The target was F-box/WD repeat-containing protein 5.

Target sequence: MTTAGPVLGEERNSDKFFDSLDHVIDFHGHIIGMGLSPDHRYLYVNSRAWPQDSVISDPLHPPPIAEEIDLHVVDLKTMTEAQGPLRGHRAHTPSNDFFFIFLDVSRDFVASGAEDHHGYVWDRHYGICLAKLQHSDVVNSVAFSPVEQELLLTASDDGAIKVWRSPRTVRLLQAEKPRPQKLSFSWVTNRRR

Starting minibinder: MLSEKGKAIVELMIKEISEGNPNSNEAYTEEDLEEFLEILKELDPNEEAYKAFKHIMERFYLP

In silico complex, binder last:
């Protein structure tokens, strides 16, 4: 991420409603998706970088963009990058076409689509990729349940929406199932011990 | 602060756990997960990878 601070040389009138420019954040690339953390403090951005020395001079012939997507995290309280970008997901649509890869943010997780036929999940605290969720075509959108943050939906050009639960949630739901009539009450735990 | 090498190590271990043991039909146990934690201490003496993996396992994989 390369940030630009407040627009230089402009005096801001903070009394103006939404028409006052406060800050410009420049990622030097295409912005293809954006979302906020639930507390609205952190901005998450999917970006595909331009080459470092490129200049946009002709919108009909844009520079090539990276296949690696950078998922930037900006702390809106400080207007600085909170951590290094989340990576691993990729896109292949060329720079002269329009496409978007949406992301969503829960209390503890970040999820994103990708063009490599996977949805991606990262932990918010360390930025560690927790899962690659397979589809058979582009995953263009993801959504967390606002009340069950470990319930995730992925939507794909394969015509499917897949519903995913964390391993922890699956274990908790399995513990709530009725025991088999002839098996002991420790049947599930014996499988794991 | 967790390095990129530390992230990669933790991600590899999470992938291994998420895919299960390829030579059996059983998932890894809590004892197996503790063994992974000890391996991380040896691979990353500053313990940032250990802390990250422990946080993820305790919060997202263990009940």
């Amino acid at each position: 991420m390369t940030t630009a601070g407040p627009v230089l040389g402009e005096e801001r009138n903070s009394d103006k409603f939404f028409d006052s420019l406060d800050h410009v954040i420049d990622f030097h690339g295409h912005i293809i998706g954006m979302g906020l953390s639930p507390d609205h403090r952190y901005l998450y951005v999917n970006s595909r970088a331009w080459p470092q020395d490129s200049v946009i001079s002709d919108p009909l012939h844009p520079p090539p963009i990276a296949e690696e997507i950078d998922l930037h995290v900006v702390d809106l309280k400080t207007m600085t990058e909170a951590q290094g970008p989340l990576r691993g997901h990729r896109a292949h649509t060329p720079s002269n076409d329009f496409f978007f890869i949406f992301l969503d943010v829960s209390r503890d997780f970040v999820a994103s689509g990708a063009e490599d036929h996977h949805g991606y999940v990262w932990d918010r605290h360390y930025g560690i990729c927790l899962a690659k969720l397979q589809h058979s075509d582009v995953v263009n959108s993801v959504a967390f349940s606002p009340v069950e943050q470990e319930l995730l939906l992925t939507a794909s050009d394969d015509g499917a929406i897949k519903v995913w639960r964390s391993p922890r949630t699956v274990r908790l739901l399995q513990a709530e199932k009725p025991r088999p009539q002839k098996l002991s009450f420790s049947w599930v735990t014996n499988r794991r011990r | 602060m967790l390095s990129e090498k530390g992230k990669a190590i933790v991600e590899l271990m999470i992938k291994e756990i998420s895919e299960g043991n390829p030579n059996s039909n059983e998932a890894y146990t809590e004892e197996d997960l503790e063994e992974f934690l000890e391996i991380l201490k040896e691979l990353d003496p500053n313990e940032e990878a250990y802390k990250a993996f422990k946080h993820i396992m305790e919060r997202f994989y263990l009940p």

All structures, and the effects of each sequence change, were inferred by computation rather than measured.

Step 1 introduced E26H/I56P/L62E. In the binder, Ile56 packed from helix 3 against target Ile128 and Leu130, Leu62 grazed target Arg168 and Arg171, and Glu26, in a loop, had no steady contact. When modeled, this combination appeared to impair binding severely, and no reliable pose emerged. Proline may have disrupted the helix and its hydrophobic packing, although its effect was not isolated.

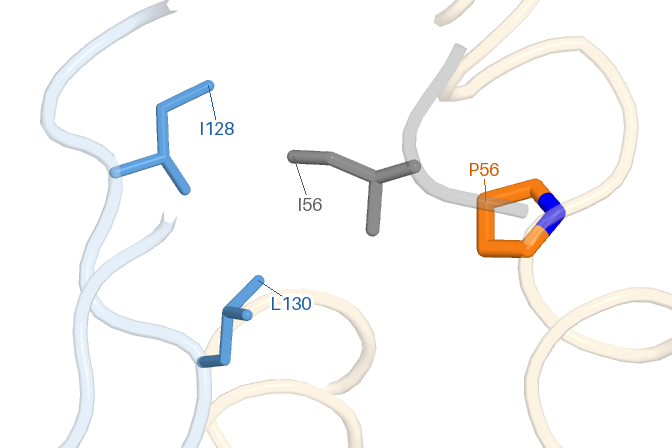
I56P laid onto the earlier pose beside target Ile128 and Leu130, with the old side chain gray, the new one orange and target residues blue. Here and below, any dashes link polar atoms that lie close in one sampled model; a bond that most other predictions lack is treated as absent in the text.

Step 2 altered the starting design by E11D/H55K. Glu11, in helix 1, lay against target Ile128 and Cys129 and hydrogen-bonded to the latter's backbone, while His55 rested on target Tyr126. The predicted grip loosened, and the binder's placement became uncertain. Aspartate keeps the charge but may have been too short to reach that backbone.

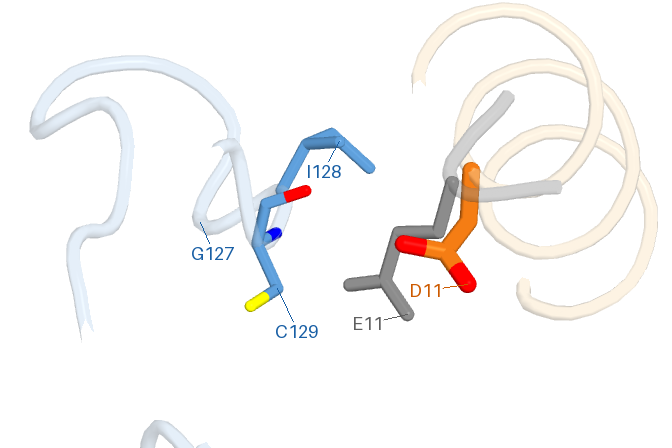
E11D with target Gly127, Ile128 and Cys129.

Step 3 tried E11D/E26S/F60L. Besides changing Glu11 and Glu26, it replaced Phe60 of helix 3, which packed against target Asp108 and Phe109 and shared a backbone hydrogen bond with Arg168. The result was a weaker predicted binder without a dependable pose. Either the shorter acid or the missing aromatic ring could have been responsible.

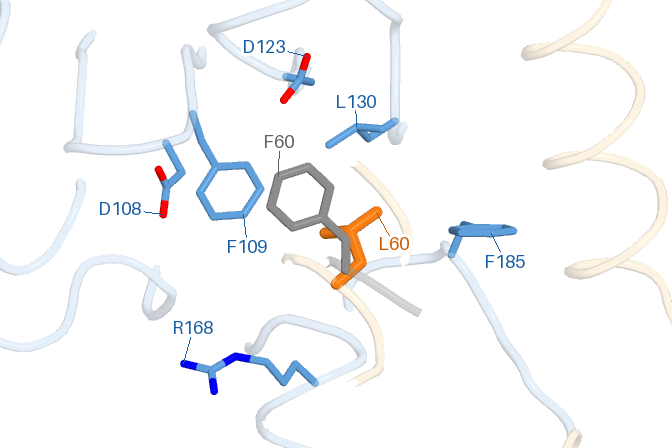
F60L with target Asp108, Phe109, Leu130 and Arg168.

Step 4 tested I17V/A27L/R59Y. Ile17 and Ala27 had no steady partners. Arg59, in helix 3, formed a salt bridge with target Asp108 and a backbone hydrogen bond to Arg168, but sat near the like-charged Arg107. Under these substitutions, the modeled interface became neither stronger nor weaker, so none was kept. In a shifted pose, Val17 reached target Leu183 and Phe185, Leu27 met Lys182, and Tyr59 engaged Asp108 and Phe109. Binder Phe60 lost those last partners, so gains and losses may have canceled.

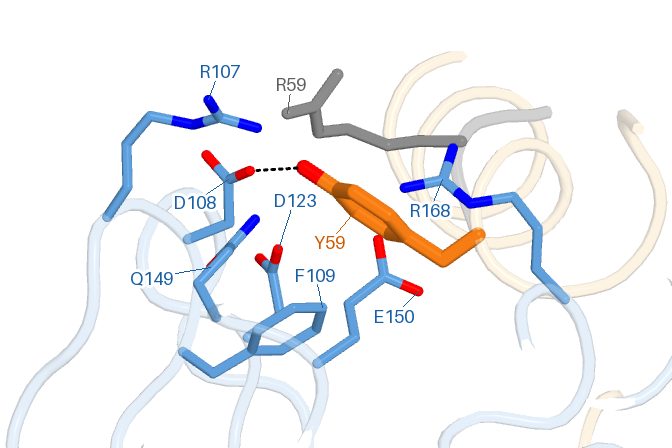
R59Y with target Arg107, Asp108, Phe109 and Arg168.

Step 5 introduced E26W/A52F. Glu26 had no regular partner, whereas Ala52, in helix 3, sat against target Tyr126. Following this change, the complex showed greatly impaired predicted binding and no trustworthy pose. Phenylalanine may have been too bulky for a space suited to alanine, though tryptophan could also have contributed.

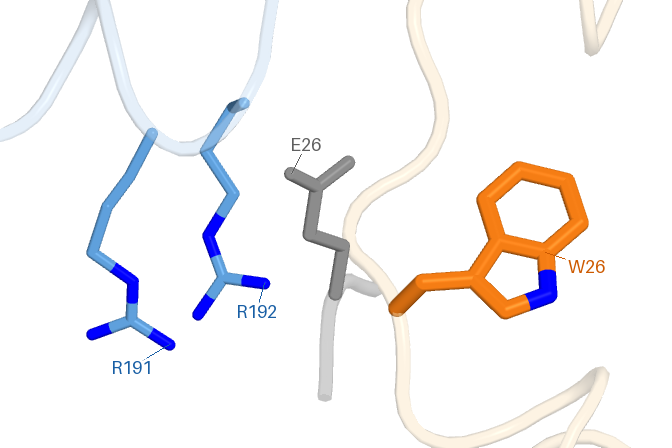
E26W laid onto the earlier pose near target Arg191 and Arg192.

Step 6 modeled S24T/R59Y, changing the contact-free loop residue Ser24 along with Arg59, the partner of target Asp108. The pair appeared to enhance binding and became the working design. The pose shifted, and Tyr59 packed against target Phe109, Glu150 and Arg168, hydrogen-bonding to Gln149 and Glu150. Thr24 made no steady contact, but binder Ile14 and Ile17 gained target Phe185 and Leu183, respectively. Tyrosine's ring and hydroxyl plausibly suited this partly polar patch, yet step 4 suggested that any benefit depended on context.

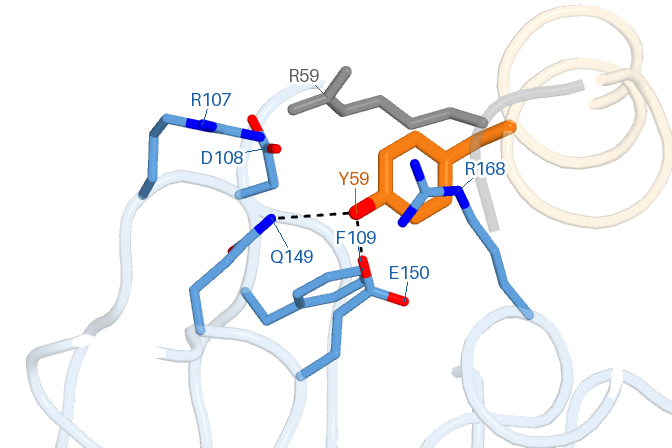
R59Y with target Phe109, Gln149, Glu150 and Arg168.

Step 7 altered the working design by S18Q/P22K. Ser18, in helix 1, made a backbone hydrogen bond to target Lys182, while Pro22 lay in a loop without steady contacts. The computed grip loosened. Gln18 bonded to the target's Leu130 backbone and Lys22 found no partner, while a shift in pose cost contacts with target Lys182, Leu183 and Phe185. Removing the rigid proline may have unsettled the loop.

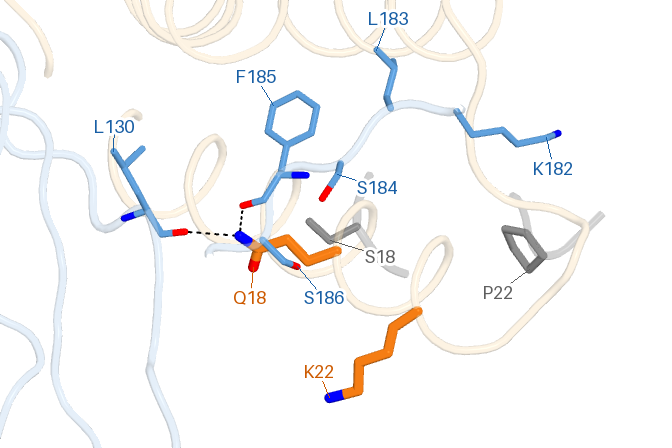
S18Q/P22K with target Leu130, Lys182, Leu183 and Phe185.

Step 8 tried I17S/S18H/G20R. Ile17 packed against target Leu183 and Phe185, Ser18 bonded to Lys182, and Gly20 brushed that same lysine. With these in place, the design became a weaker predicted binder. None of the new residues held a steady contact, and other binder residues also lost target Lys182 and Leu183. A small, polar serine was probably a poor match for the hydrophobic pair.

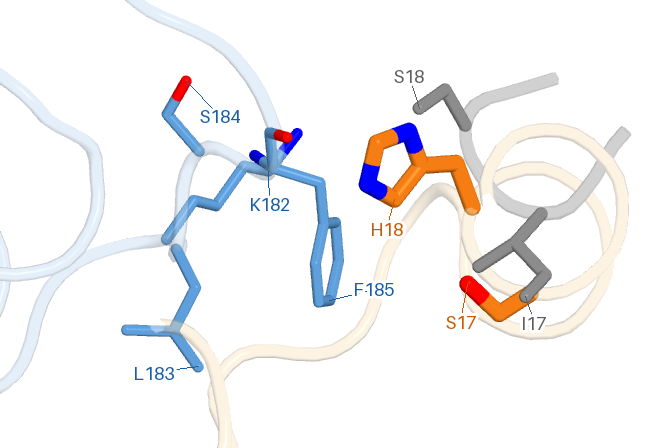
I17S/S18H with target Lys182, Leu183 and Phe185.

Step 9 tested S18Q/N23K/H55E. Ser18 bonded to target Lys182, the loop residue Asn23 had no steady partner, and His55 rested on target Tyr126. The predicted interface grew stronger, and this became the working design. Gln18 hydrogen-bonded to the target's Leu130 backbone and packed against Ser186. Glu55 kept the packing on target Tyr126 and added a hydrogen bond, while Lys23 stayed free. These bonds offered a plausible explanation, but no substitution could take sole credit, and S18Q had also appeared in the unfavorable step 7.

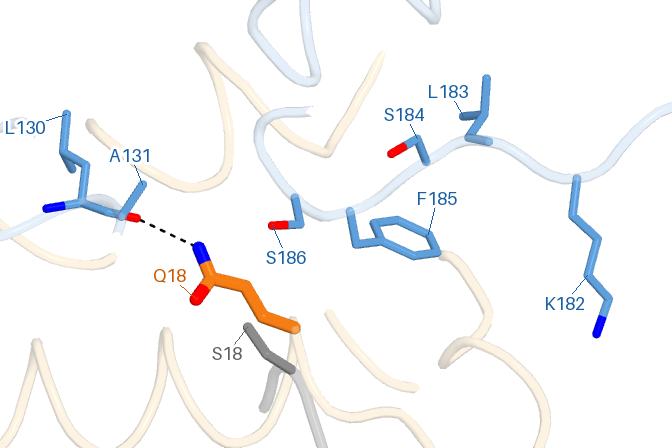
S18Q with target Leu130, Lys182 and Ser186.

Step 10 introduced N21I/P22K at two loop positions lacking steady contacts. The modeled complex then showed impaired binding. Ile21 only skimmed target Leu183 and Phe185, and Lys22 remained unengaged. Binder Ala27 lost target Phe185, and binder Phe60 lost target Trp187, again suggesting an indirect effect of changing the loop.

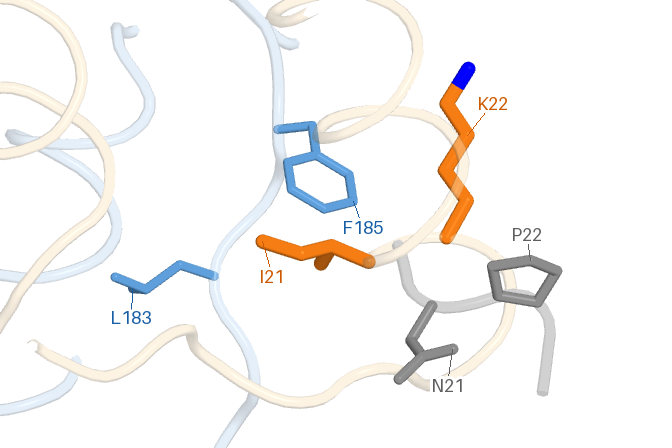
N21I/P22K near target Leu183 and Phe185, with the old binder laid onto the new pose.

Step 11 modeled K7Q/P63D. Lys7, in helix 1, lay against target Gly127, and the terminal Pro63 lightly touched target Arg171. The pair appeared to impair binding sharply, leaving no reliable pose. Such modest contacts did not explain so large a loss.

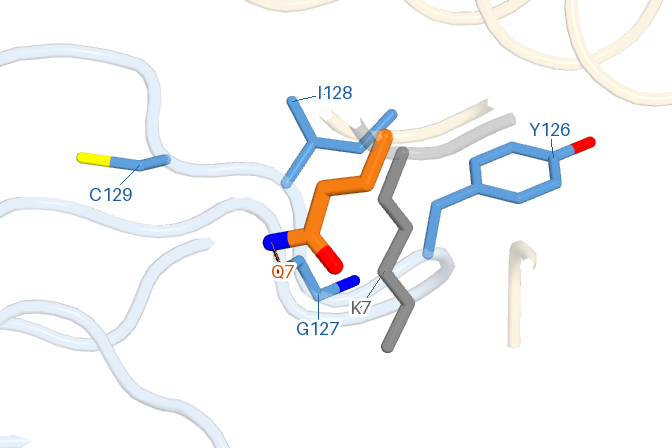
K7Q with target Tyr126, Gly127 and Ile128.

Step 12 altered helix 1 by V10L/I17S. Val10 packed against target Ile128, and Ile17 against target Phe185. The predicted grip loosened greatly, and the binder could not be placed with confidence. Leucine may have crowded the first contact, while serine, as in step 8, offered little hydrophobic surface for the second.

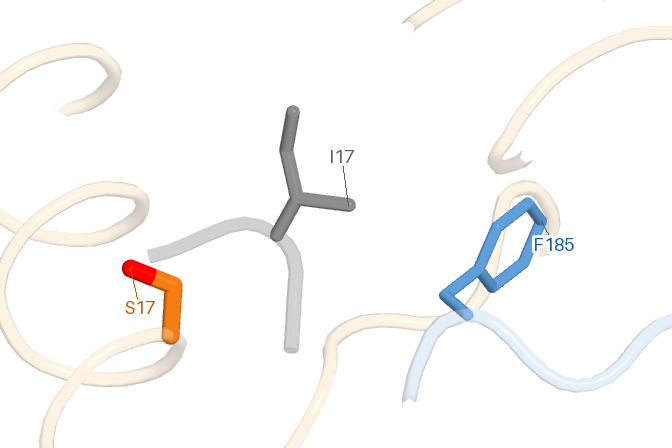
I17S laid onto the earlier pose beside target Phe185.

Step 13 tried L2Y/Y59I/F60H. Leu2 touched target Tyr126 and Ile128, and Tyr59 engaged target Glu150 and Arg168. Phe60 now nestled among target Phe109, Leu130, Ser166, Pro167 and Trp187, with a backbone bond to Arg168. Once these were introduced, the design became a far weaker predicted binder. Tyr2 kept the same partners, but Ile59 touched only target Asp108. His60 hydrogen-bonded to target Asp123 while losing Ser166, Pro167, Arg168 and Trp187. That polar bond probably could not compensate for the lost packing.

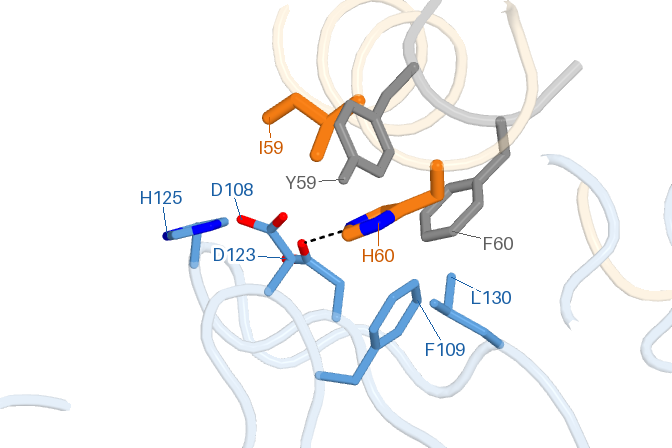
Y59I/F60H with target Asp108, Phe109, Asp123 and Leu130, the old binder laid onto the new pose.

Step 14 tested F60S/L62Q/P63Q. Phe60 filled its largely hydrophobic site, Leu62 made a backbone hydrogen bond to target Arg171, and Pro63 grazed that arginine. The computed interface became much weaker. In a shifted pose, Ser60 retained only target Phe109 and the Arg168 backbone bond, and both glutamines made just glancing contact. Together with the leucine and histidine variants, this suggested that position 60 needed a large, nonpolar ring.

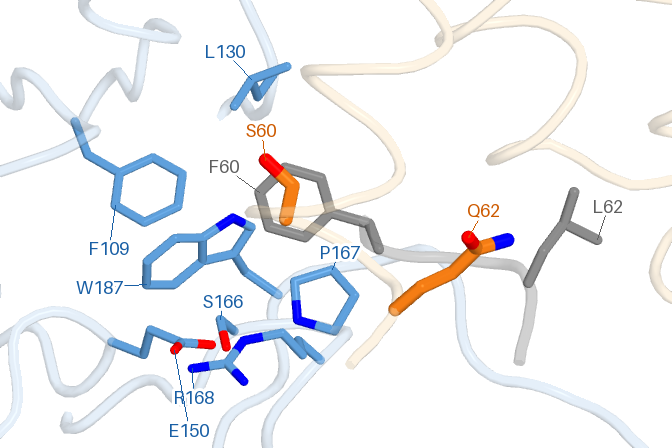
F60S/L62Q with target Phe109, Leu130, Pro167, Arg168 and Trp187.

Step 15 introduced N21I/P22K/Y28L in the loop, where Asn21 and Pro22 had no steady partners and Tyr28 brushed target Phe185. Following these substitutions, the complex showed impaired predicted binding. The pose moved, and Ile21 and Leu28 packed against target Phe185, but binder Ile17 and Ala27 lost it. The new packing seemed merely to replace the old, and P22K was again present, though never tested alone.

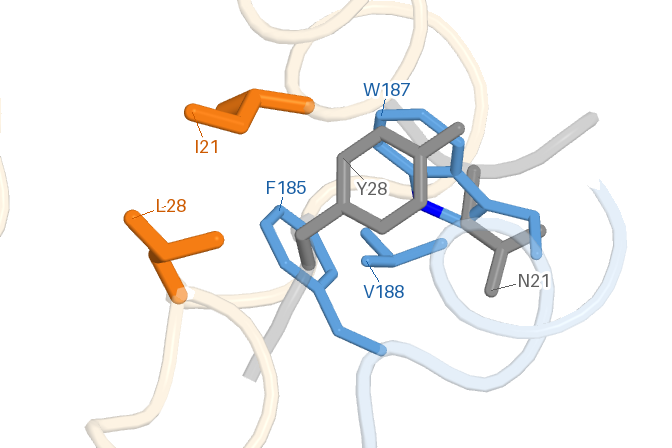
N21I/Y28L with target Phe185, Trp187 and Val188, the old binder laid onto the new pose.

Step 16 modeled K15E/Y59R. Lys15, in helix 1, had no steady contact, while Tyr59 hydrogen-bonded to target Glu150 and packed against Glu150 and Arg168. The pair appeared to enhance binding and became the working design. The pose shifted, and the restored Arg59 formed a salt bridge with target Asp123, packing against Asp108 and His125. Glu15 lightly touched target Arg191. Better charge matching may have helped at either position, with arginine finding a different acidic partner than it had at the start.

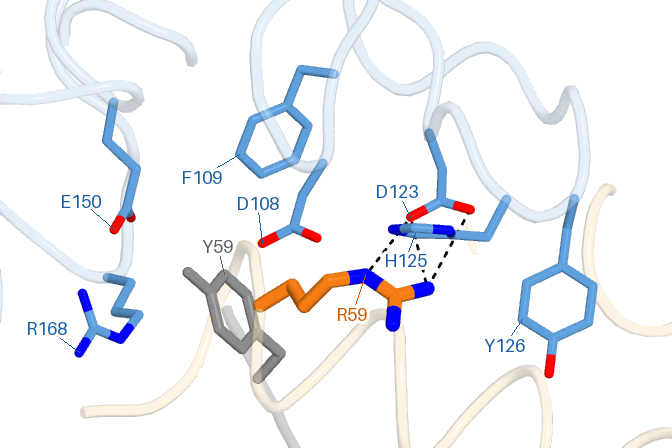
Y59R with target Asp108, Asp123, His125 and Glu150.

This design was the best overall. It carried K15E/S18Q/N23K/S24T/H55E, had a confidently modeled interface and was predicted to bind far better than the starting design.

Final sequence: MLSEKGKAIVELMIEEIQEGNPKTNEAYTEEDLEEFLEILKELDPNEEAYKAFKEIMERFYLP

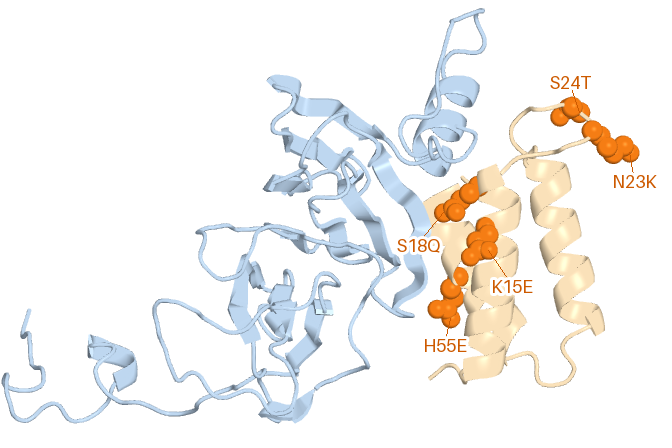
The final complex, with the target pale blue, the binder pale orange and side chains that differed from the start shown as orange spheres.

The predictions favored a hydrophobic center on target Tyr126, Ile128 and Leu130, covered by binder Leu2, Val10, Ile14, a small Ala52 and Ile56, with Lys7 and Glu11 also lying against target Ile128. They favored phenylalanine at binder position 60, among target Phe109, Leu130, Pro167 and Trp187, and an intact binder tail from Tyr61 to Pro63 along target Pro167, Arg168, Arg171 and Leu172.

Around this center, the preferred designs had long polar side chains: Gln18 for the target's Leu130 backbone, Glu55 for target Tyr126, and Arg59 for target Asp123, with tyrosine also workable at position 59.

The predictions disfavored combinations that put proline in helix 3, added bulk at binder positions 10 or 52, shortened Glu11, made Ile17 polar, or replaced Phe60, Pro22 or Glu26, even though the last two had no steady target contact. Because substitutions always came in groups, these preferences remained inferences about individual positions.